A nanobody against a GntR family regulator from Burkholderia

The site on this Burkholderia transcriptional regulator, a member of the GntR family, mixes greasy side chains with loop backbone. A binder has to cover the nonpolar surface while replacing the hydrogen bonds that the backbone would otherwise make with water. All the structures and outcomes here come from computation, and none has been checked by experiment.

The target sequence is: MQSLSFRTSHGSLSSATRSPSQWRPDFARIRGHVANAIADQIEEAIRSGLFKPGDKLPTQQAIADSLGFHLNTIYAAFKELARRGLTRAFARRGTFVLDVETV

The starting nanobody is: QVQLQESGGGLVQPGGSLRLSCAASGSISSIQMTGWYRQAPGKQREQVATIFEYRPPTYADSVKGRFTISRDNAKNTVYLQMNSLKPEDTAVYYCNALILLRSGEHFVSWGQGTQVTVSS

A model of the two together, with the target as the first chain:
Amino acid sequence: MQSLSFRTSHGSLSSATRSPSQWRPDFARIRGHVANAIADQIEEAIRSGLFKPGDKLPTQQAIADSLGFHLNTIYAAFKELARRGLTRAFARRGTFVLDVETV
Amino acid sequence: QVQLQESGGGLVQPGGSLRLSCAASGSISSIQMTGWYRQAPGKQREQVATIFEYRPPTYADSVKGRFTISRDNAKNTVYLQMNSLKPEDTAVYYCNALILLRSGEHFVSWGQGTQVTVSS
């Protein structure tokens, strides 16, 4: 059950997101252009410190499966994250978080 | 843009029934998924029922056997038939839809919500 050290629950993040590898987008907070909305939630996780520079994001397939969306929609979100300078994809290795204080 | 409008909420006694409607309008290529969600005071929004283009509907465990989601494609309208209502079903009910726009982009629209109150 617990994937990290046991802690008392807090506000909006504690019960839904317990570790970086288990993070998934919150469908209830998706509105508007889906690629942008998913990218926004991942950026929020990066800026809050859940994903640190060098961390590997959940796979596109895992995110697609959790939302019931086609993979191409998640690919568009990952392209948007790269455009924002937040991540970089490495072929066959995954997508990794960059330092958000640099360009 | 796509707009969703909920209707059919109201005050009902325990054991009663209501039928919610969610009508979609706007620039729609196709609707891939439509769902009903609810939010009670002090709680997070939770899934109630989801209907898909080519899959069976899914339901939250708390409403299975009591609620039925259905679709009228000619009217771009999704319905939630709610039977055997309980006080714990009291919430604002929101519909949403996953839409393929004519641009080829995916878009999620939400309605403004309709209040359902179940009290004796």

Numbering runs sequentially along each chain, with no antibody scheme. At the start, binder CDR3 lies along the target's loop from I30 to H33, with binder H106 and V108 making backbone hydrogen bonds to target V34 and G32. Binder F107 rests on target G32 and H33, and framework W110 hydrogen-bonds to the backbone of target I30. Binder M33, Y37, R45 and L98 cover target F27, A28 and F69. Each round mutates the baseline, the best design so far.

We begin in CDR3 with L to G at position 98, L to A at 101 and F to W at 107, which are predicted to hurt binding. Binder G98 gives up leucine's packing on target F69, A101 loses a faint touch on target H33, and the pose shifts. Tryptophan covers target G32 and H33 as phenylalanine did. Glycine's flexibility or tryptophan's bulk could be responsible, and the starting design remains the baseline.

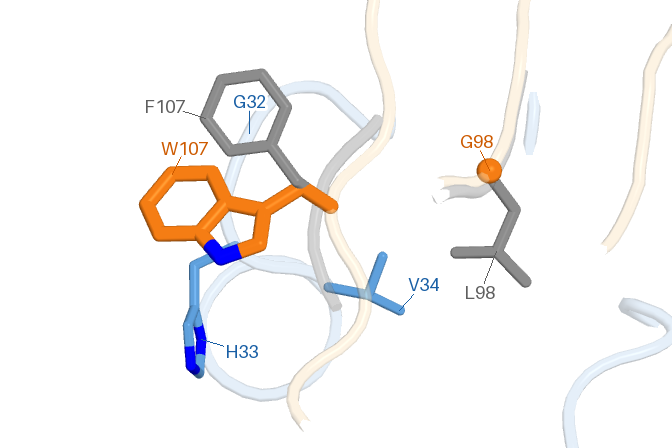
Binder F107W and L98G near target G32, H33 and V34, with old side chains gray, new ones orange and target residues blue. In every panel, a dashed line is a polar contact in that particular model; only those that persist from model to model count as bonds in the text.

Next is H to L at position 106, and the variant is predicted to bind tighter than the baseline. Histidine packed on target V34 and T73 and hydrogen-bonded to T73. Leucine gives up that bond, keeps the packing and the backbone bond to V34, and reaches target F69 in a shifted pose. It may simply fit this largely nonpolar corner more comfortably than the imidazole ring. L106 is carried forward.

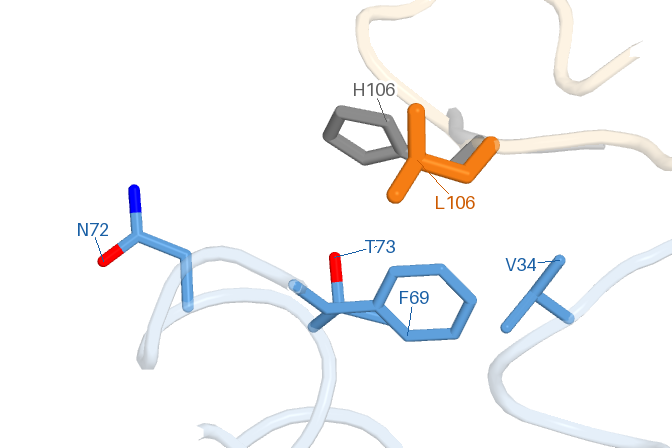
Binder H106L with target V34, F69, N72 and T73.

R to V at position 55, F to A at 107 and V to P at 108 may render the binder far less potent, by prediction. No reliable complex emerges. Binder R55, in CDR2, had no steady contact, but the other two lay on the target loop. Alanine removes a ring, and proline lacks the amide hydrogen for backbone pairing with target G32, so either could be costly.

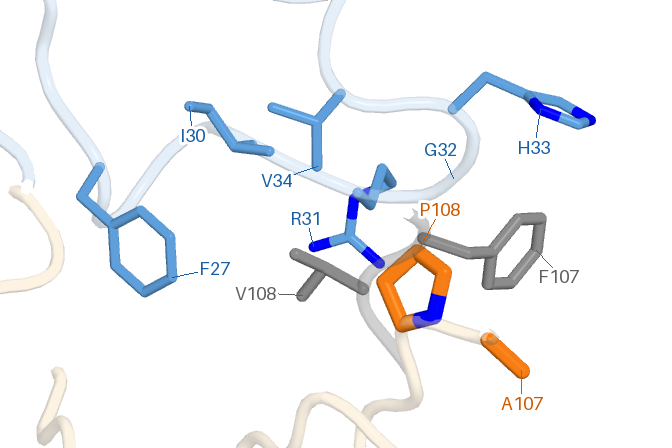
Binder V108P and F107A laid onto the earlier pose, with target F27 and I30 through V34.

R to Y at position 55, E to T at 105 and L to P at 106 also look very harmful to predicted binding. Binder Y55 only grazes target Q2, and T105 brushes target H33 as glutamate did. P106 keeps a backbone bond to target V34 but loses the packing on V34, F69 and T73. Proline may distort this stretch of CDR3, though its effect is not isolated.

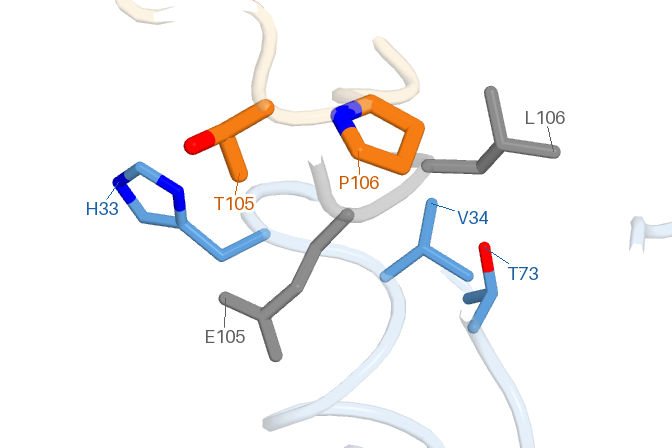
Binder L106P and E105T with target H33, V34 and T73.

With R to K at position 55, L to H at 98 and F to L at 107, the variant is expected to bind far more weakly. Its placement is too uncertain to read contacts from. Plausibly, a polar histidine is a poor neighbor for target F69, or leucine cannot replace a flat ring over target G32 and H33.

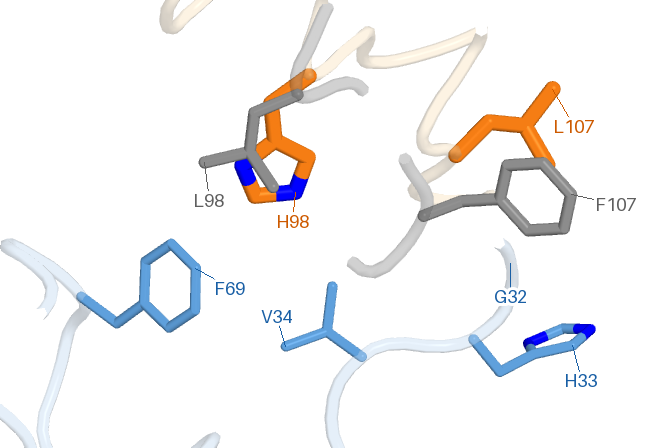
Binder L98H and F107L laid onto the earlier pose, with target G32, H33, V34 and F69.

Q to R at position 32, F to Y at 107 and V to M at 108 are predicted to make the binder more potent. In CDR1, binder R32 reaches target L4, where glutamine had no steady partner. Y107 and M108 keep their predecessors' contacts, with M108 on target F27, I30 and R31 and bonded to G32. The pose shifts, adding packing of binder F52 on target F6 and binder W110 on target F27. The credit cannot be divided, and all three mutations enter the baseline.

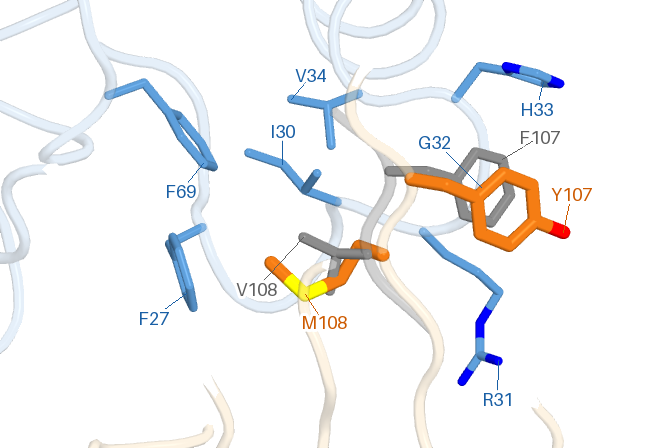
Binder V108M and F107Y with target F27, I30 through V34, and F69.

R to G at position 55, on its own, seems to hurt binding in the model. The arginine only skimmed target S5 and F6. Glycine loses that, the pose moves, and binder R32 leaves target L4. Such light contacts hardly explain the result, so an effect on the shape of CDR2 is possible.

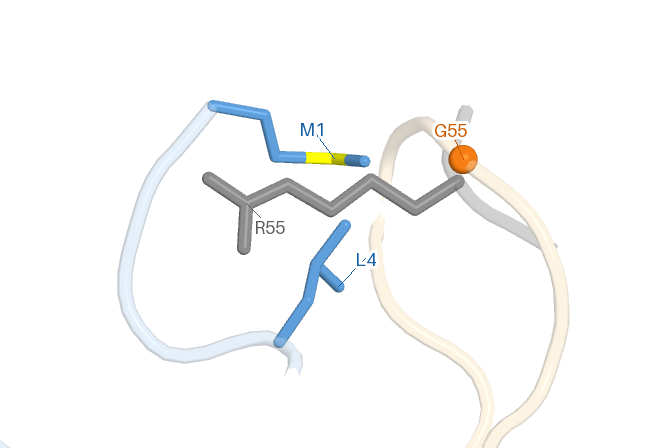
Binder R55G with target M1 and L4.

After F to D at position 52, Y to S at 59 and L to E at 98, variant and baseline are predicted to bind about the same. In CDR2, binder D52 loses phenylalanine's packing on target L4, S5 and F6, while position 59 stays out of contact. E98 leaves target L4 but still lies against F69, which binder M108 now reaches too. The target's N-terminal segment may therefore contribute little. The baseline stands.

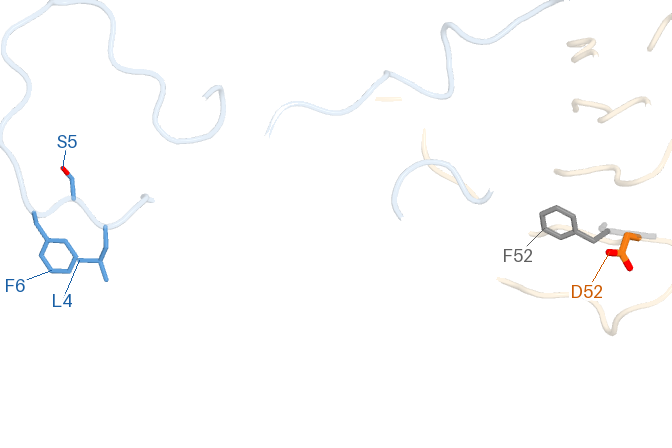
Binder F52D with target L4, S5 and F6.

L to K at position 100 likely leaves predicted potency about equal. This CDR3 leucine only brushed target Q2, and lysine finds no steady partner, so the charge can presumably stay in water. Binder R32 and F52 slip off target L4 and F6 at no evident cost, and the mutation is not kept.

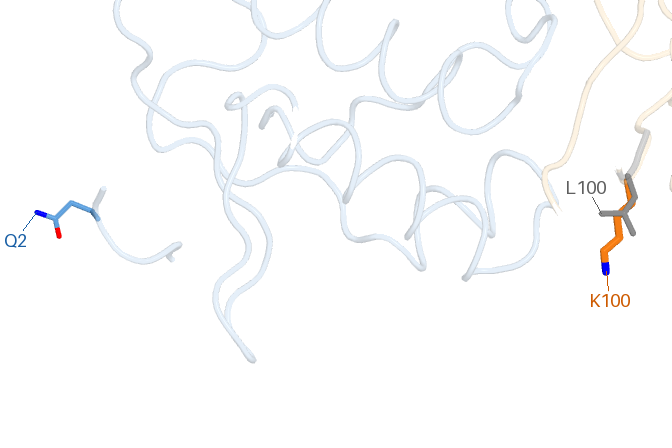
Binder L100K with target Q2.

R to Q at position 55, L to I at 98 and L to M at 106 appear to hurt computed binding. Binder Q55 makes no steady contact, and I98 keeps target F69 but loses L4. M106 holds target V34 while leaving L4, F69 and T73. That thinner packing may matter, but so may the loss of R55, which was costly when glycine replaced it.

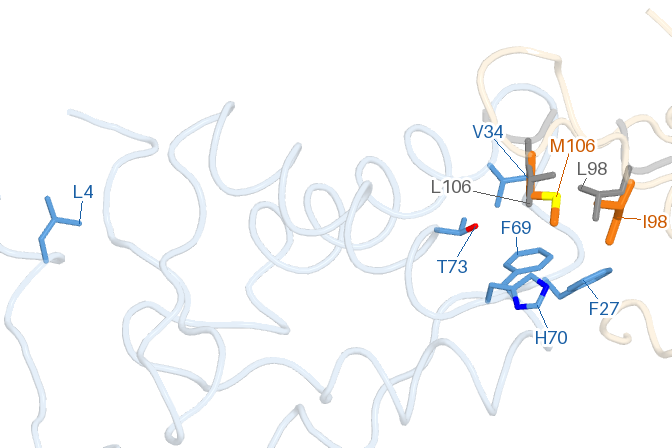
Binder L106M and L98I with target L4, F27, V34, F69 and T73.

For T to V at position 50, the prediction is that variant and baseline bind about alike. This CDR2 threonine packed on target F6, and valine, though similar in shape, does not. As the pose shifts, binder R32 and F52 lose their N-terminal partners and binder M33 gains target F27. Those peripheral contacts again look expendable, and T50 stays.

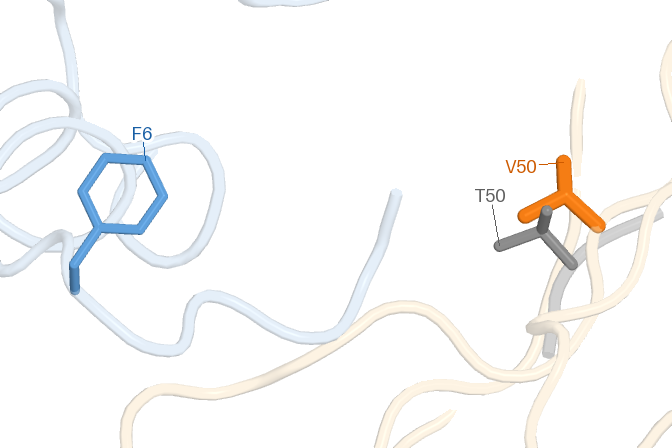
Binder T50V with target F6.

T to Y at position 50, F to L at 52 and L to F at 106 are expected to leave the binder much less potent. Binder Y50 and L52 lose the contacts with the target's N-terminal segment, and F106 retains only target V34. Similar losses near the N-terminus were tolerated earlier, so poorly accommodated rings at 50 or 106 are a possible cause.

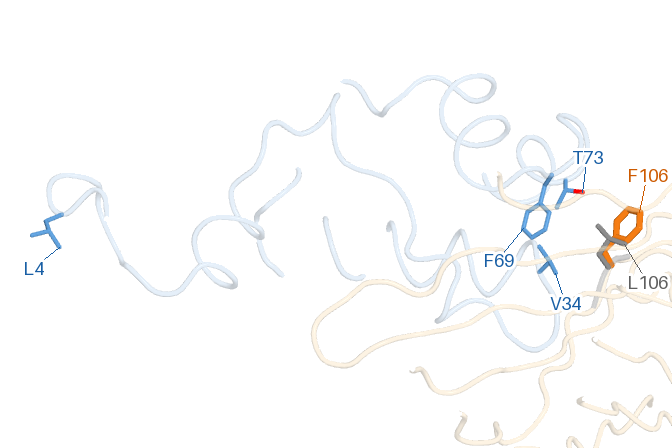
Binder L106F with target L4, V34, F69 and T73.

Y to M at position 107 is predicted to hurt binding. Methionine still packs on target G32 and H33, although the pose shifts and the contacts with target L4 and F6 by binder R32 and F52 go. Because glycine has no side chain, the target presents bare backbone here, and a flat ring probably covers it better than a flexible chain.

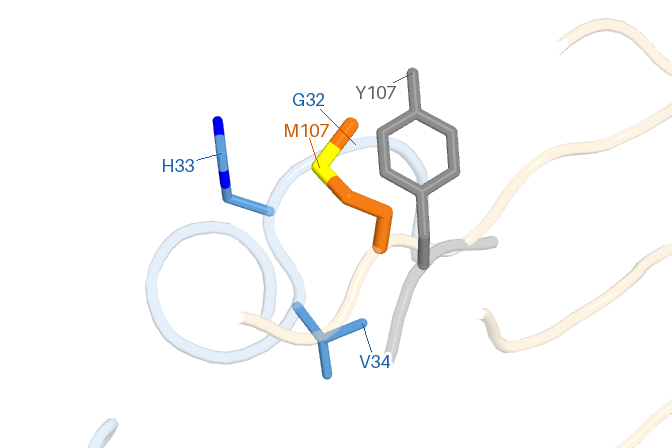
Binder Y107M with target G32, H33 and V34.

With T to S at position 50, L to P at 100 and L to R at 106, modelled binding is weaker than the baseline's. Binder S50 and P100 lose touch with target F6 and Q2, and R106 keeps only target V34. The shifted pose gains a hydrogen bond from binder E105 to target H33 and some packing on target F69, evidently not enough. Arginine's charge or proline's rigidity may be the liability.

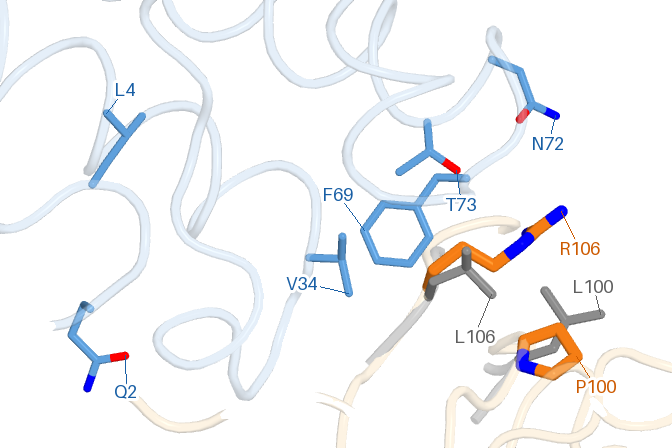
Binder L106R and L100P with target Q2, L4, V34, F69 and T73.

L to S at position 106 leaves the binder about equally potent in the prediction. Serine keeps the backbone bond and packing with target V34 but drops L4, F69 and T73, while binder M108 moves onto F69. So leucine's extra reach is dispensable in this baseline, and lost packing alone is unlikely to explain the earlier setbacks involving 106. Backbone pairing and avoiding an awkward side chain may matter more. L106 stays.

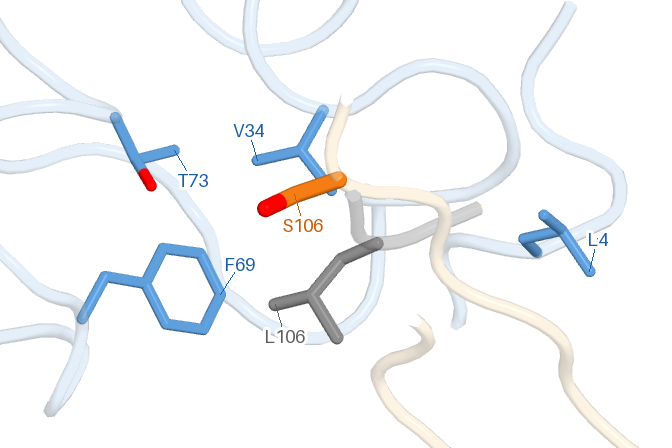
Binder L106S with target L4, V34, F69 and T73.

T to N at position 34, N to F at 96 and L to A at 98 are predicted to help binding. Binder position 34, in CDR1, has no steady contact either way. At the base of CDR3, F96 packs on target F27, which asparagine only grazed, while A98 leaves target L4 and scarcely reaches F69. In the shifted pose, binder M33 packs on target F27 and F69, and binder Y37 on target A28. The new ring plausibly tightens this hydrophobic cluster, with alanine making room, but neither is tested alone. All three are carried forward.

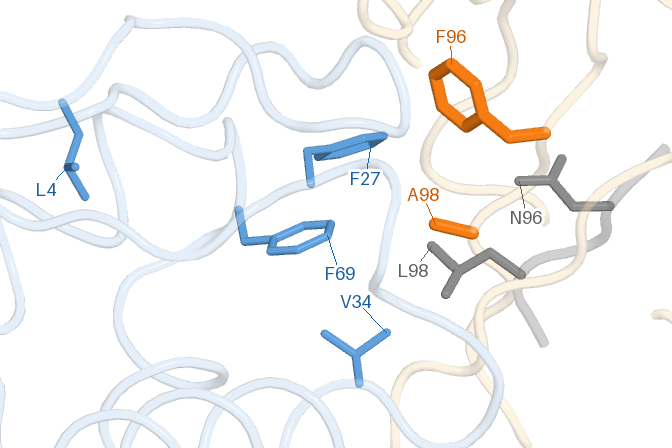
Binder L98A and N96F with target L4, F27, V34 and F69.

With Y to S at position 107, the variant is predicted to bind far more weakly. Tyrosine's packing on target G32 and H33 dwindles to glancing contact with those residues and V34, and a new contact between binder M33 and target G68 does not compensate. Together with the methionine result, this suggests that 107 needs a broad, flat surface.

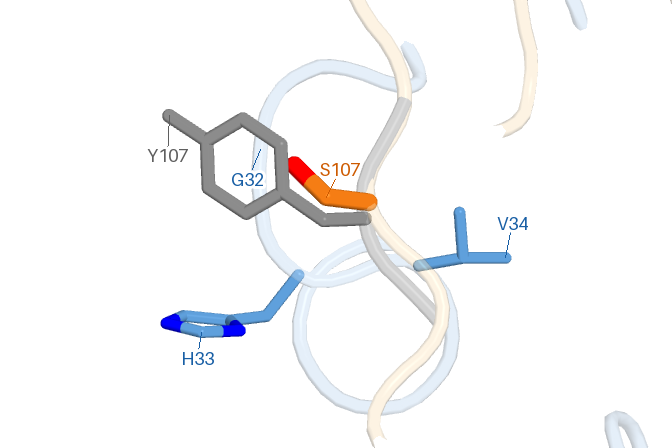
Binder Y107S with target G32, H33 and V34.

L to Y at position 106, Y to A at 107 and M to H at 108 are expected to cut potency sharply. The model cannot settle on a binding mode. These residues paired with the target loop and covered target F27, V34 and F69. Losing the ring at 107 might suffice, so the other two mutations cannot be judged separately.

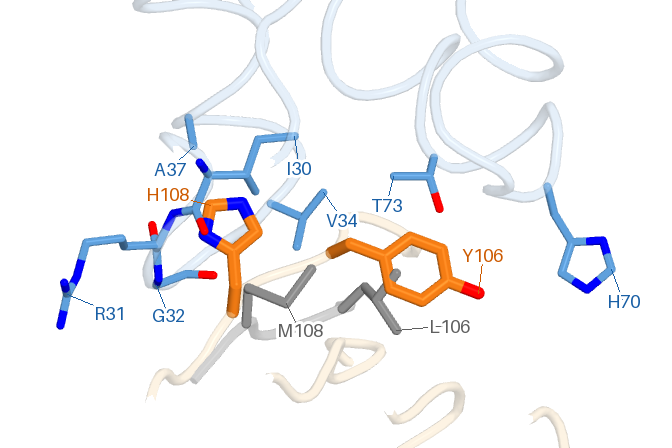
Binder M108H and L106Y laid onto the earlier pose, with target I30, R31, G32, V34 and T73.

The best design overall carries R32, N34, F96, A98, L106, Y107 and M108. It has a confidently modelled interface and is predicted to bind far better than the starting nanobody.

Its sequence is: QVQLQESGGGLVQPGGSLRLSCAASGSISSIRMNGWYRQAPGKQREQVATIFEYRPPTYADSVKGRFTISRDNAKNTVYLQMNSLKPEDTAVYYCFAAILLRSGELYMSWGQGTQVTVSS

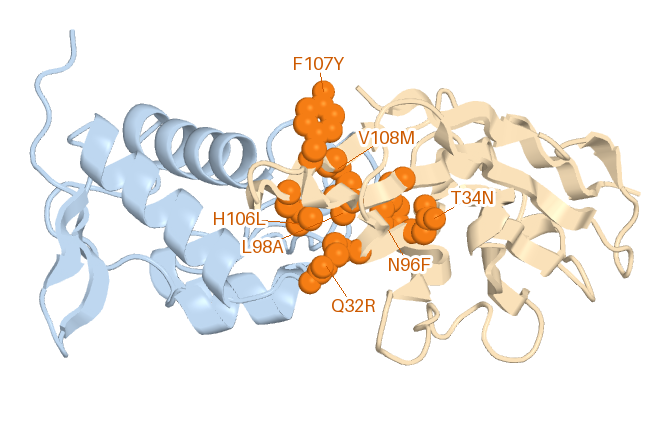
The final complex, with the target pale blue, the binder pale orange and the side chains that differ from the start as orange spheres.

The predictions favor a binder whose CDR3 pairs with the target's backbone, through binder 106 to target V34 and binder 108 to target G32, with binder W110 bonded to target I30. Position 107 does best with phenylalanine or tyrosine over target G32 and H33. Position 106 accepts leucine or serine, and 108 works with valine or methionine. Around target F27, A28 and F69, the favored surface is hydrophobic and aromatic, built from binder M33, Y37, F96, M108 and W110, with a small alanine at 98 and R45 against target A28.

The clearest thing to avoid is a small or nonaromatic side chain at binder 107. Proline at 106 or 108 and large rings at 106 are suspect, though seen only in combination. Binder R55 is worth keeping, since every variant without it fares worse, for reasons the contacts leave unclear. Contacts with the target's N-terminal segment come and go, and the predictions give little reason to build on them.